# Side-chain changes in a minibinder against a neuroglobin-like protein

The target is a neuroglobin-like protein from Comatulida.

Target sequence: MTLPTPEEKNLVQTSWKCLVDRDALGSTGVCMFSRLFTQHPEFLGLFPFGDLGLPMEELKIHSKFVYHANSVIKMVGVAVNGLDDVAPMAKKLESLGKRHKKYKAKPEYFEAVGEALIFALCEAVGETFDEKHKAAWGVVFAVVVATMKKGLQSAN

Starting minibinder sequence: QEEENLTKDEKELYLLDRYMELFVELKEKYGGSLSDKKERLFEVLKEAEEKGLSVDEAVAKMQAIVDE

Co-folded model of the target and the binder:
Amino acid sequence: MTLPTPEEKNLVQTSWKCLVDRDALGSTGVCMFSRLFTQHPEFLGLFPFGDLGLPMEELKIHSKFVYHANSVIKMVGVAVNGLDDVAPMAKKLESLGKRHKKYKAKPEYFEAVGEALIFALCEAVGETFDEKHKAAWGVVFAVVVATMKKGLQSAN
Amino acid sequence: QEEENLTKDEKELYLLDRYMELFVELKEKYGGSLSDKKERLFEVLKEAEEKGLSVDEAVAKMQAIVDE
Repeated sequence: MTLPTPEEKNLVQTSWKCLVDRDALGSTGVCMFSRLFTQHPEFLGLFPFGDLGLPMEELKIHSKFVYHANSVIKMVGVAVNGLDDVAPMAKKLESLGKRHKKYKAKPEYFEAVGEALIFALCEAVGETFDEKHKAAWGVVFAVVVATMKKGLQSAN
Repeated sequence: QEEENLTKDEKELYLLDRYMELFVELKEKYGGSLSDKKERLFEVLKEAEEKGLSVDEAVAKMQAIVDE
């Protein structure tokens, strides 16, 4: 597991600030979830909105879907805001991973979430979100996932 | 064992985590389709945000719905 370099942290922090300044966090979260469940419809059953039987265009404006998408993007913000003080953030993420075992979430789910997140960031930021940004976000998300997987596995 | 200085966003994520756990419990107990309790569970999350319920208060409300 590789920690982000100062350049990688800066790329993540500035692209995140771009979304905050545009008031685009909510739409980014919805985009991320839409991507995730379009690519991996088998994960819908993990969520309370997964049995509504709605087509994606209706689901993505449904209040439960929007609430969960907003909450996940806020968690991304907690991770980004914690890049300068990783140890407390890692404890929070490890604890979150332990609780995810109770939902019967599988470790491979996190990799699919990461792909969907990077897709949504690329869509929201636009052409300035280049390969360096994707790589930097990949490093940060890999730390998040490894930390959550550690918590998930320590619960046996 | 842990002292929690939770920000607003961290509190919300903790509540979502407990809601998801209780949703799974609700599905196992009641079979999971179109349950009034599923909607009421989600409404507690909205209430906690709108009225600033403590984490303990919101979790207790959600647990009570599951235990009915």

All structures and outcomes here are a model's predictions rather than measurements, and real binding may differ.

## The first helix and its leading loop

The binder change E12R scores above the starting design and becomes the baseline against which the next variant is compared. The starting design cannot be placed reliably on the target. In the variant, R12 of the first helix lies along the target's Y67, S71 and K74, hydrogen bonding to S71 and the backbone of Y67. Arginine's long stem and terminal donors plausibly supply both packing and anchorage.

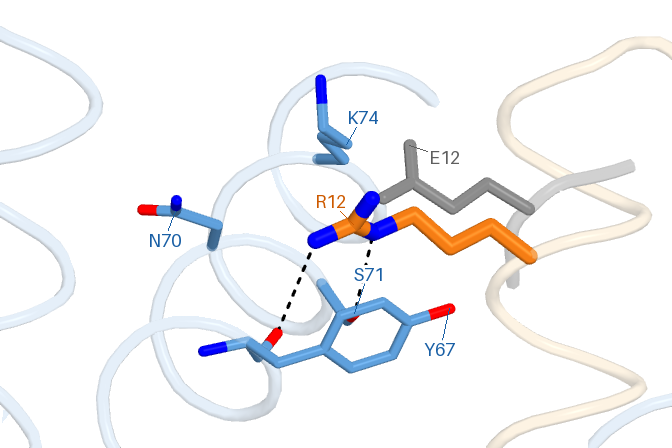
E12R beside the target's Y67, N70, S71 and K74, with the old side chain gray, the new one orange and target residues blue. Here and below, any dashes link polar atoms that lie close in one sampled model; the text follows the consensus of the predictions, so the two can differ.

E4S scores level with the baseline and is set aside. Neither glutamate nor serine at this loop position keeps in contact with the target.

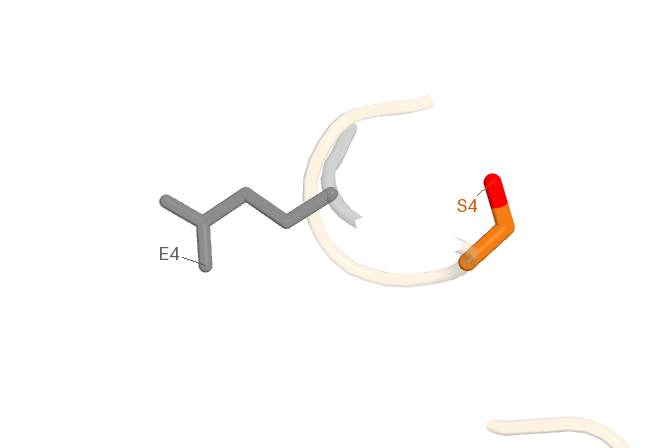
E4S, with the old binder laid onto the new pose and no target residue near enough to draw.

With V24F, the design is predicted to bind far better, and the change is carried forward. Valine only grazes the target's Y103, whereas phenylalanine settles against L46, F47 and P48, a nonpolar patch that the larger ring seems well suited to cover. Elsewhere, binder L13 reaches target L96, and binder F23 and K27 reach target D51. The cost is the binder's D9 salt bridge to K74, its F23 contact with F47 and its K38 hydrogen bond to the P48 backbone.

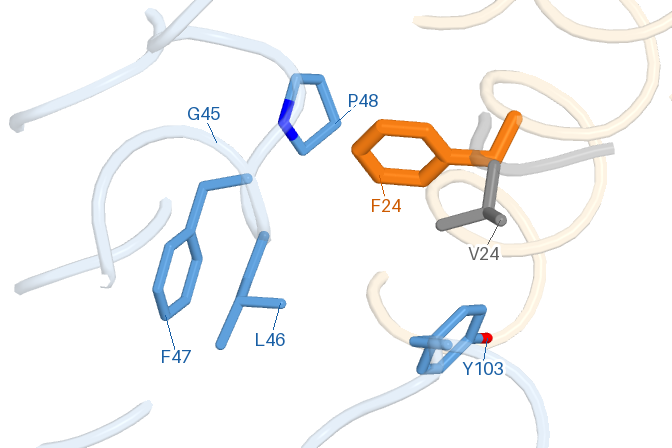
V24F with the target's G45, L46, F47, P48 and Y103.

## Positions across both helices

E10L/F42Y scores below the baseline and is dropped. Leucine still touches the target's V78 and K92, but gives up glutamate's contact with M75 and its salt bridge to K92. On the second helix, Y42 stays against target K64 and hydrogen bonds to the S63 backbone, but leaves Y67. Binder L6 gains target V78, and binder D9 pairs with K74 again. Either change could account for the decline.

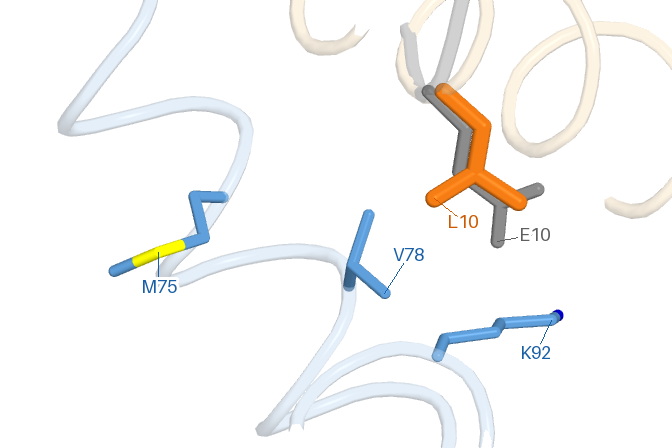
E10L with the target's M75, V78 and K92.

F23Y/K38Y is predicted to bind better and becomes the baseline. Y23 retains phenylalanine's contacts with the target's P48 and D51, and adds a hydrogen bond to D51. K38 only brushes that aspartate, and Y38 has no lasting contact. The new bond is an attractive explanation, although neither change is tested alone.

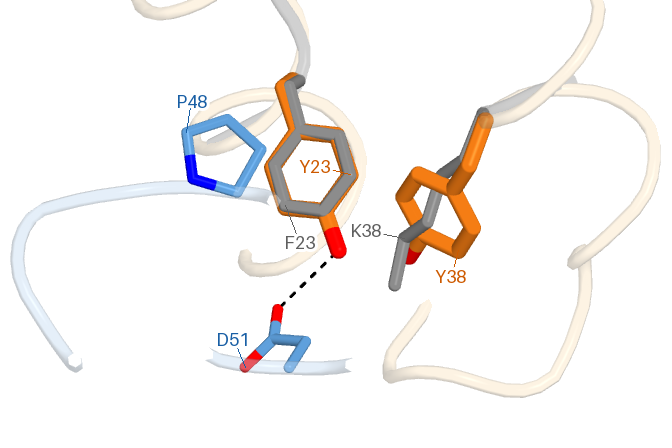
F23Y/K38Y with the target's P48 and D51.

Y30H/E50A leaves the score essentially unchanged and is not kept. These positions, one on each helix, stay clear of the target before and after.

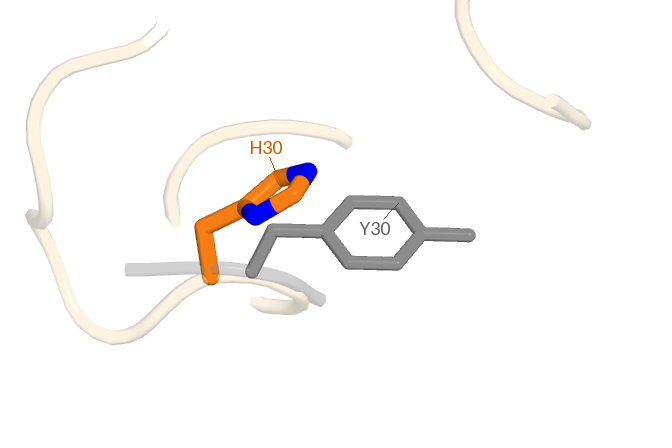
Y30H, with no target residue close enough to show.

## The nonpolar face of the first helix

L13Y is predicted to bind about as well as the baseline, so leucine stays. Tyrosine preserves the contacts with the target's M75 and L96 and extends to S71 and H100. There appears to be room for a ring, but no reward for it.

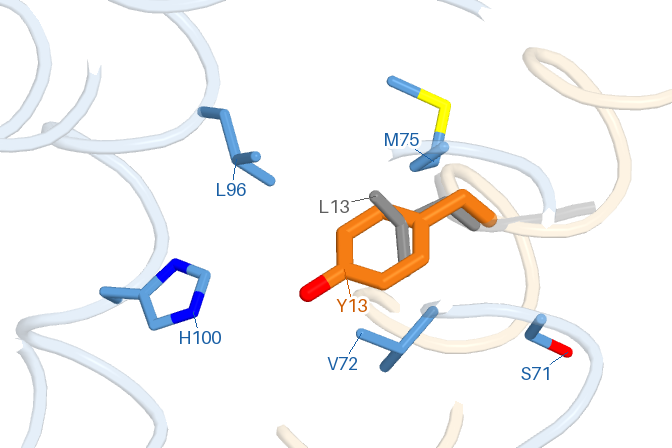
L13Y among the target's S71, V72, M75, L96 and H100.

For L16V the score again holds steady, and the baseline stands. The shorter valine still meets the target's Y67 and H68, suggesting that leucine's full length is unnecessary. New contacts from binder L13 to S71 and from binder E49 to Y67 bring no net gain.

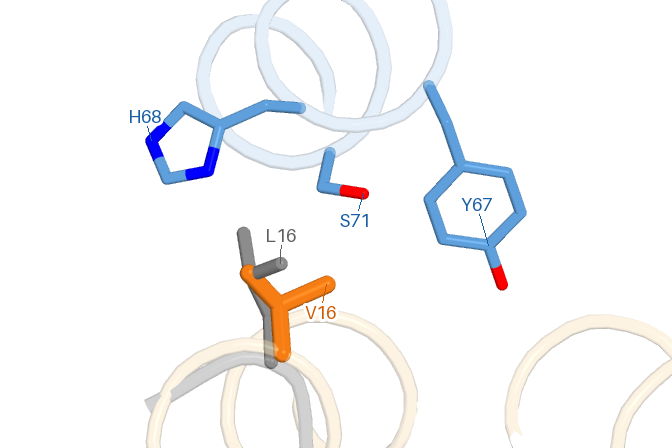
L16V beside the target's Y67, H68 and S71.

F24Y scores below the baseline and is discarded. The ring remains against the target's L46, F47 and P48, tyrosine adds hydrogen bonds to the G45 and F47 backbone, and binder F42 gains S63. The contacts alone do not explain the loss. Possibly, burying a hydroxyl in this nonpolar patch costs more than its bonds return.

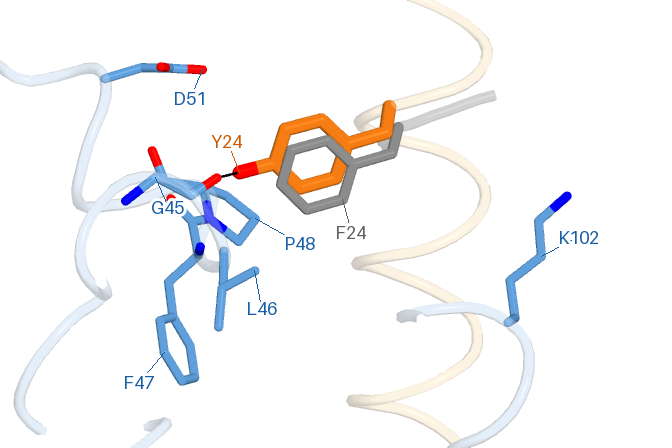
F24Y with the target's G45, L46, F47, P48, D51 and K102.

## The second helix

The variant S35R/K46L is predicted to bind worse and is not adopted. Position 35 remains away from the target. Binder L46 reaches the target's Y67, which lysine does not, and binder E49 hydrogen bonds to the same tyrosine. These additions give no obvious reason for a decline.

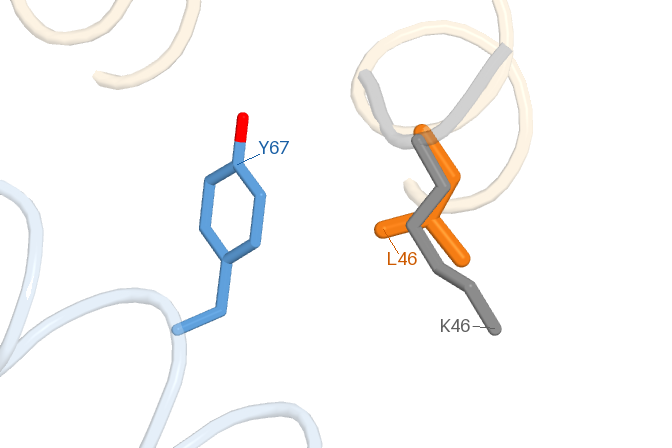
K46L next to the target's Y67.

S35R alone scores far below the baseline and is also dropped. Neither side chain holds a contact with the target, and the one interaction lost is between binder M20 and target F47. The effect may be indirect, since serine near the start of a helix often stabilizes it. The result suggests that S35R drives the previous decline and that K46L partly offsets it.

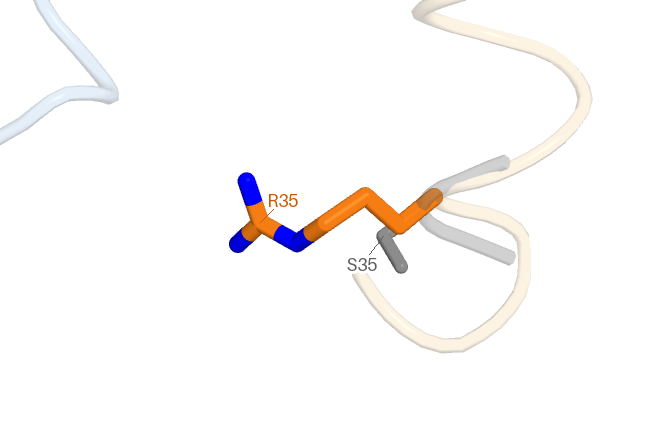
S35R, with no target residue within drawing range.

## Along the first helix and the N-terminal loop

R12W/L16S falls below the baseline in score, and neither change is retained. Tryptophan keeps arginine's packing partners and its bond to the target's S71, and adds N70, but loses the hydrogen bond to the Y67 backbone. S16 keeps Y67 and bonds to S71 while letting go of H68. Binder D9 and L13 gain interactions around target S71 and K74, whereas binder E10 leaves V78 and Y23 no longer rests against D51. The lost backbone bond and the much smaller residue at 16 are both plausible causes.

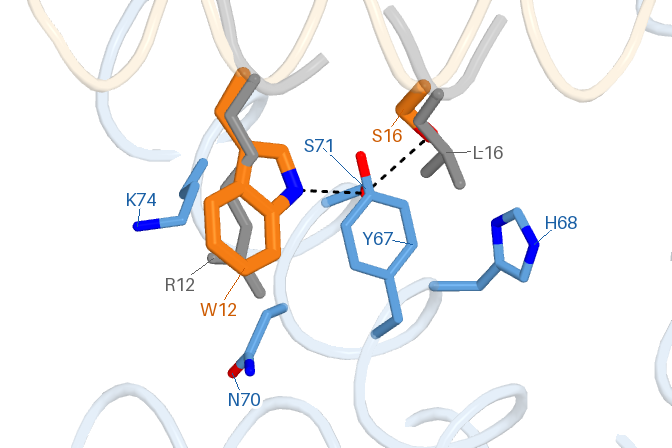
R12W/L16S with the target's Y67, H68, N70, S71 and K74.

With D9W, predicted binding is worse, so aspartate remains. The side chain moves from the target's K74 to M75 and V78, and binder L13 gains S71. Meanwhile, binder E10 loses V78 and its salt bridge to K92, and binder D17 loses its salt bridge to R99. The bulky ring seems to win nonpolar contact by displacing useful charge pairs.

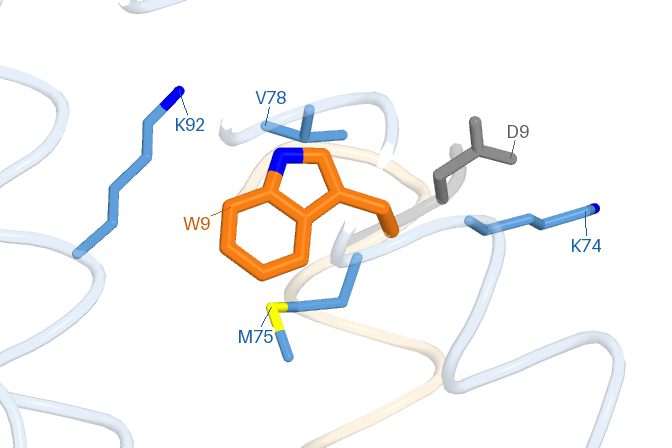
D9W among the target's K74, M75, V78 and K92.

N5K makes no appreciable difference to the score and is left out. Like position 4, this loop site does not engage the target with either residue.

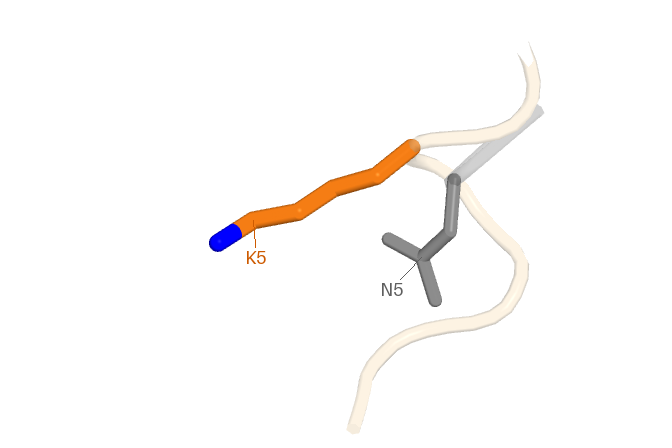
N5K, with no target residue near enough to appear.

M20W is predicted to bind far worse and is discarded. Methionine lies among the target's F47, P48, H68 and Y103. Tryptophan keeps F47 and P48 and gains L46, including a backbone hydrogen bond, but abandons H68 and Y103. Binder R12 no longer rests on S71 and L13 leaves L96, while binder D9, L13 and Y19 pick up other interactions. A rigid ring probably cannot fit where flexible methionine does, and shifts the helix.

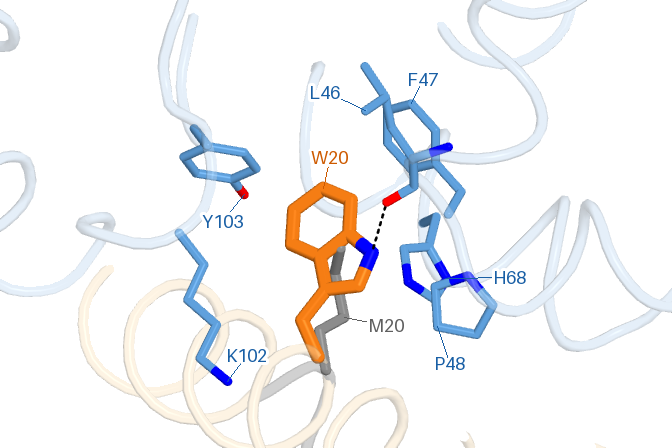
M20W with the target's L46, F47, P48, H68, K102 and Y103.

Y23W scores below the baseline, which therefore keeps tyrosine. Tryptophan still touches the target's P48 and D51 but lacks the hydrogen bond to D51. Although binder F42 gains S63, the neighboring F24 loses target F47 and P48, so the larger ring may also disturb that nonpolar contact.

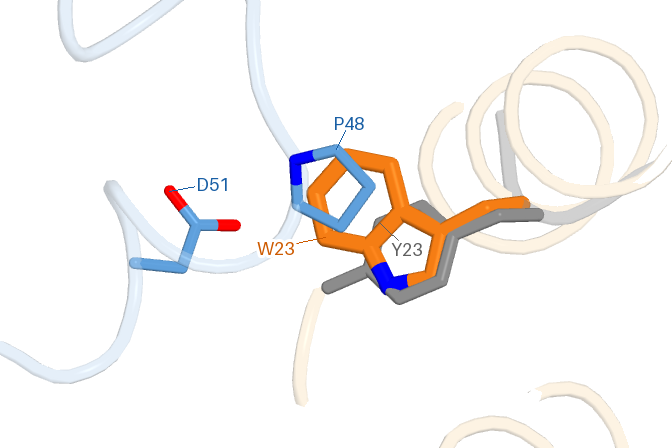
Y23W beside the target's P48 and D51.

L16K scores on a par with the baseline and is not carried forward. Lysine's stem keeps the target's Y67 and H68 and reaches S71, with a new hydrogen bond to H68. Binder L13 also gains S71, but M20 loses H68. Together with L16V, this suggests that some hydrocarbon against Y67 and H68 is sufficient.

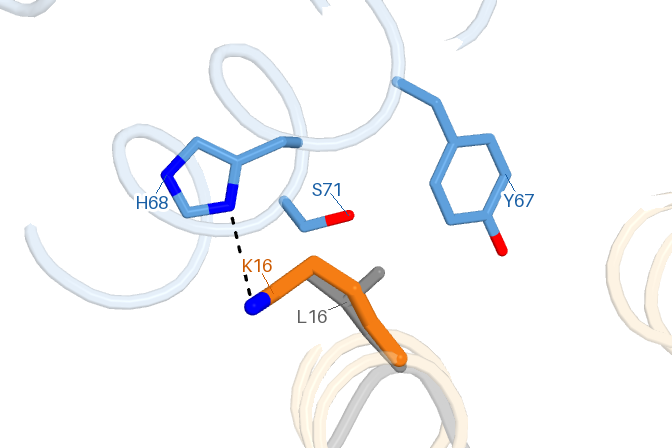
L16K with the target's Y67, H68 and S71.

## The assembled interface

The best design carries E12R/F23Y/V24F/K38Y. It scores far above the starting design, and its interface is predicted with confidence.

Final sequence: QEEENLTKDEKRLYLLDRYMELYFELKEKYGGSLSDKYERLFEVLKEAEEKGLSVDEAVAKMQAIVDE

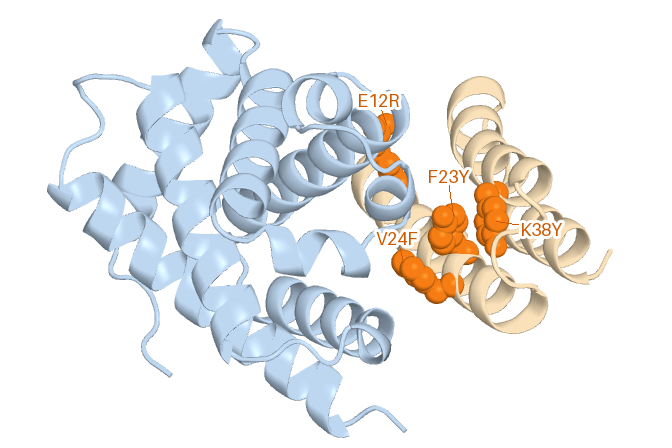
The final complex, with the target pale blue, the binder pale orange and side chains that differ from the start as orange spheres.

The predictions favor a first helix with a nonpolar center and polar anchors. Binder position 24 suits phenylalanine, which covers the target's L46, F47 and P48, and position 20 suits a flexible methionine reaching H68 and Y103. Arginine is favored at 12, bonding to target S71 and the Y67 backbone. Tyrosine at 23 offers a hydrogen bond to target D51, though its gain is seen only alongside K38Y.

Around these, the modelled interface pairs binder E10, D17, K27 and E39 with target K92, R99, D51 and K64, respectively, while binder F42 and L45 lie against target Y67. Position 13 accepts leucine or tyrosine, and position 16 accepts leucine, valine or lysine. The changes tried at 4, 5, 30 and 50 matter little.

The predictions disfavor tryptophan at 9, 20 and 23, a hydroxyl on the ring at 24, and arginine at 35, even though that position lies off the interface. The pairs E10L/F42Y and R12W/L16S are also disfavored. Added bulk or hydrogen bonding appears to help only where it suits the local surface and leaves the neighboring anchors in place.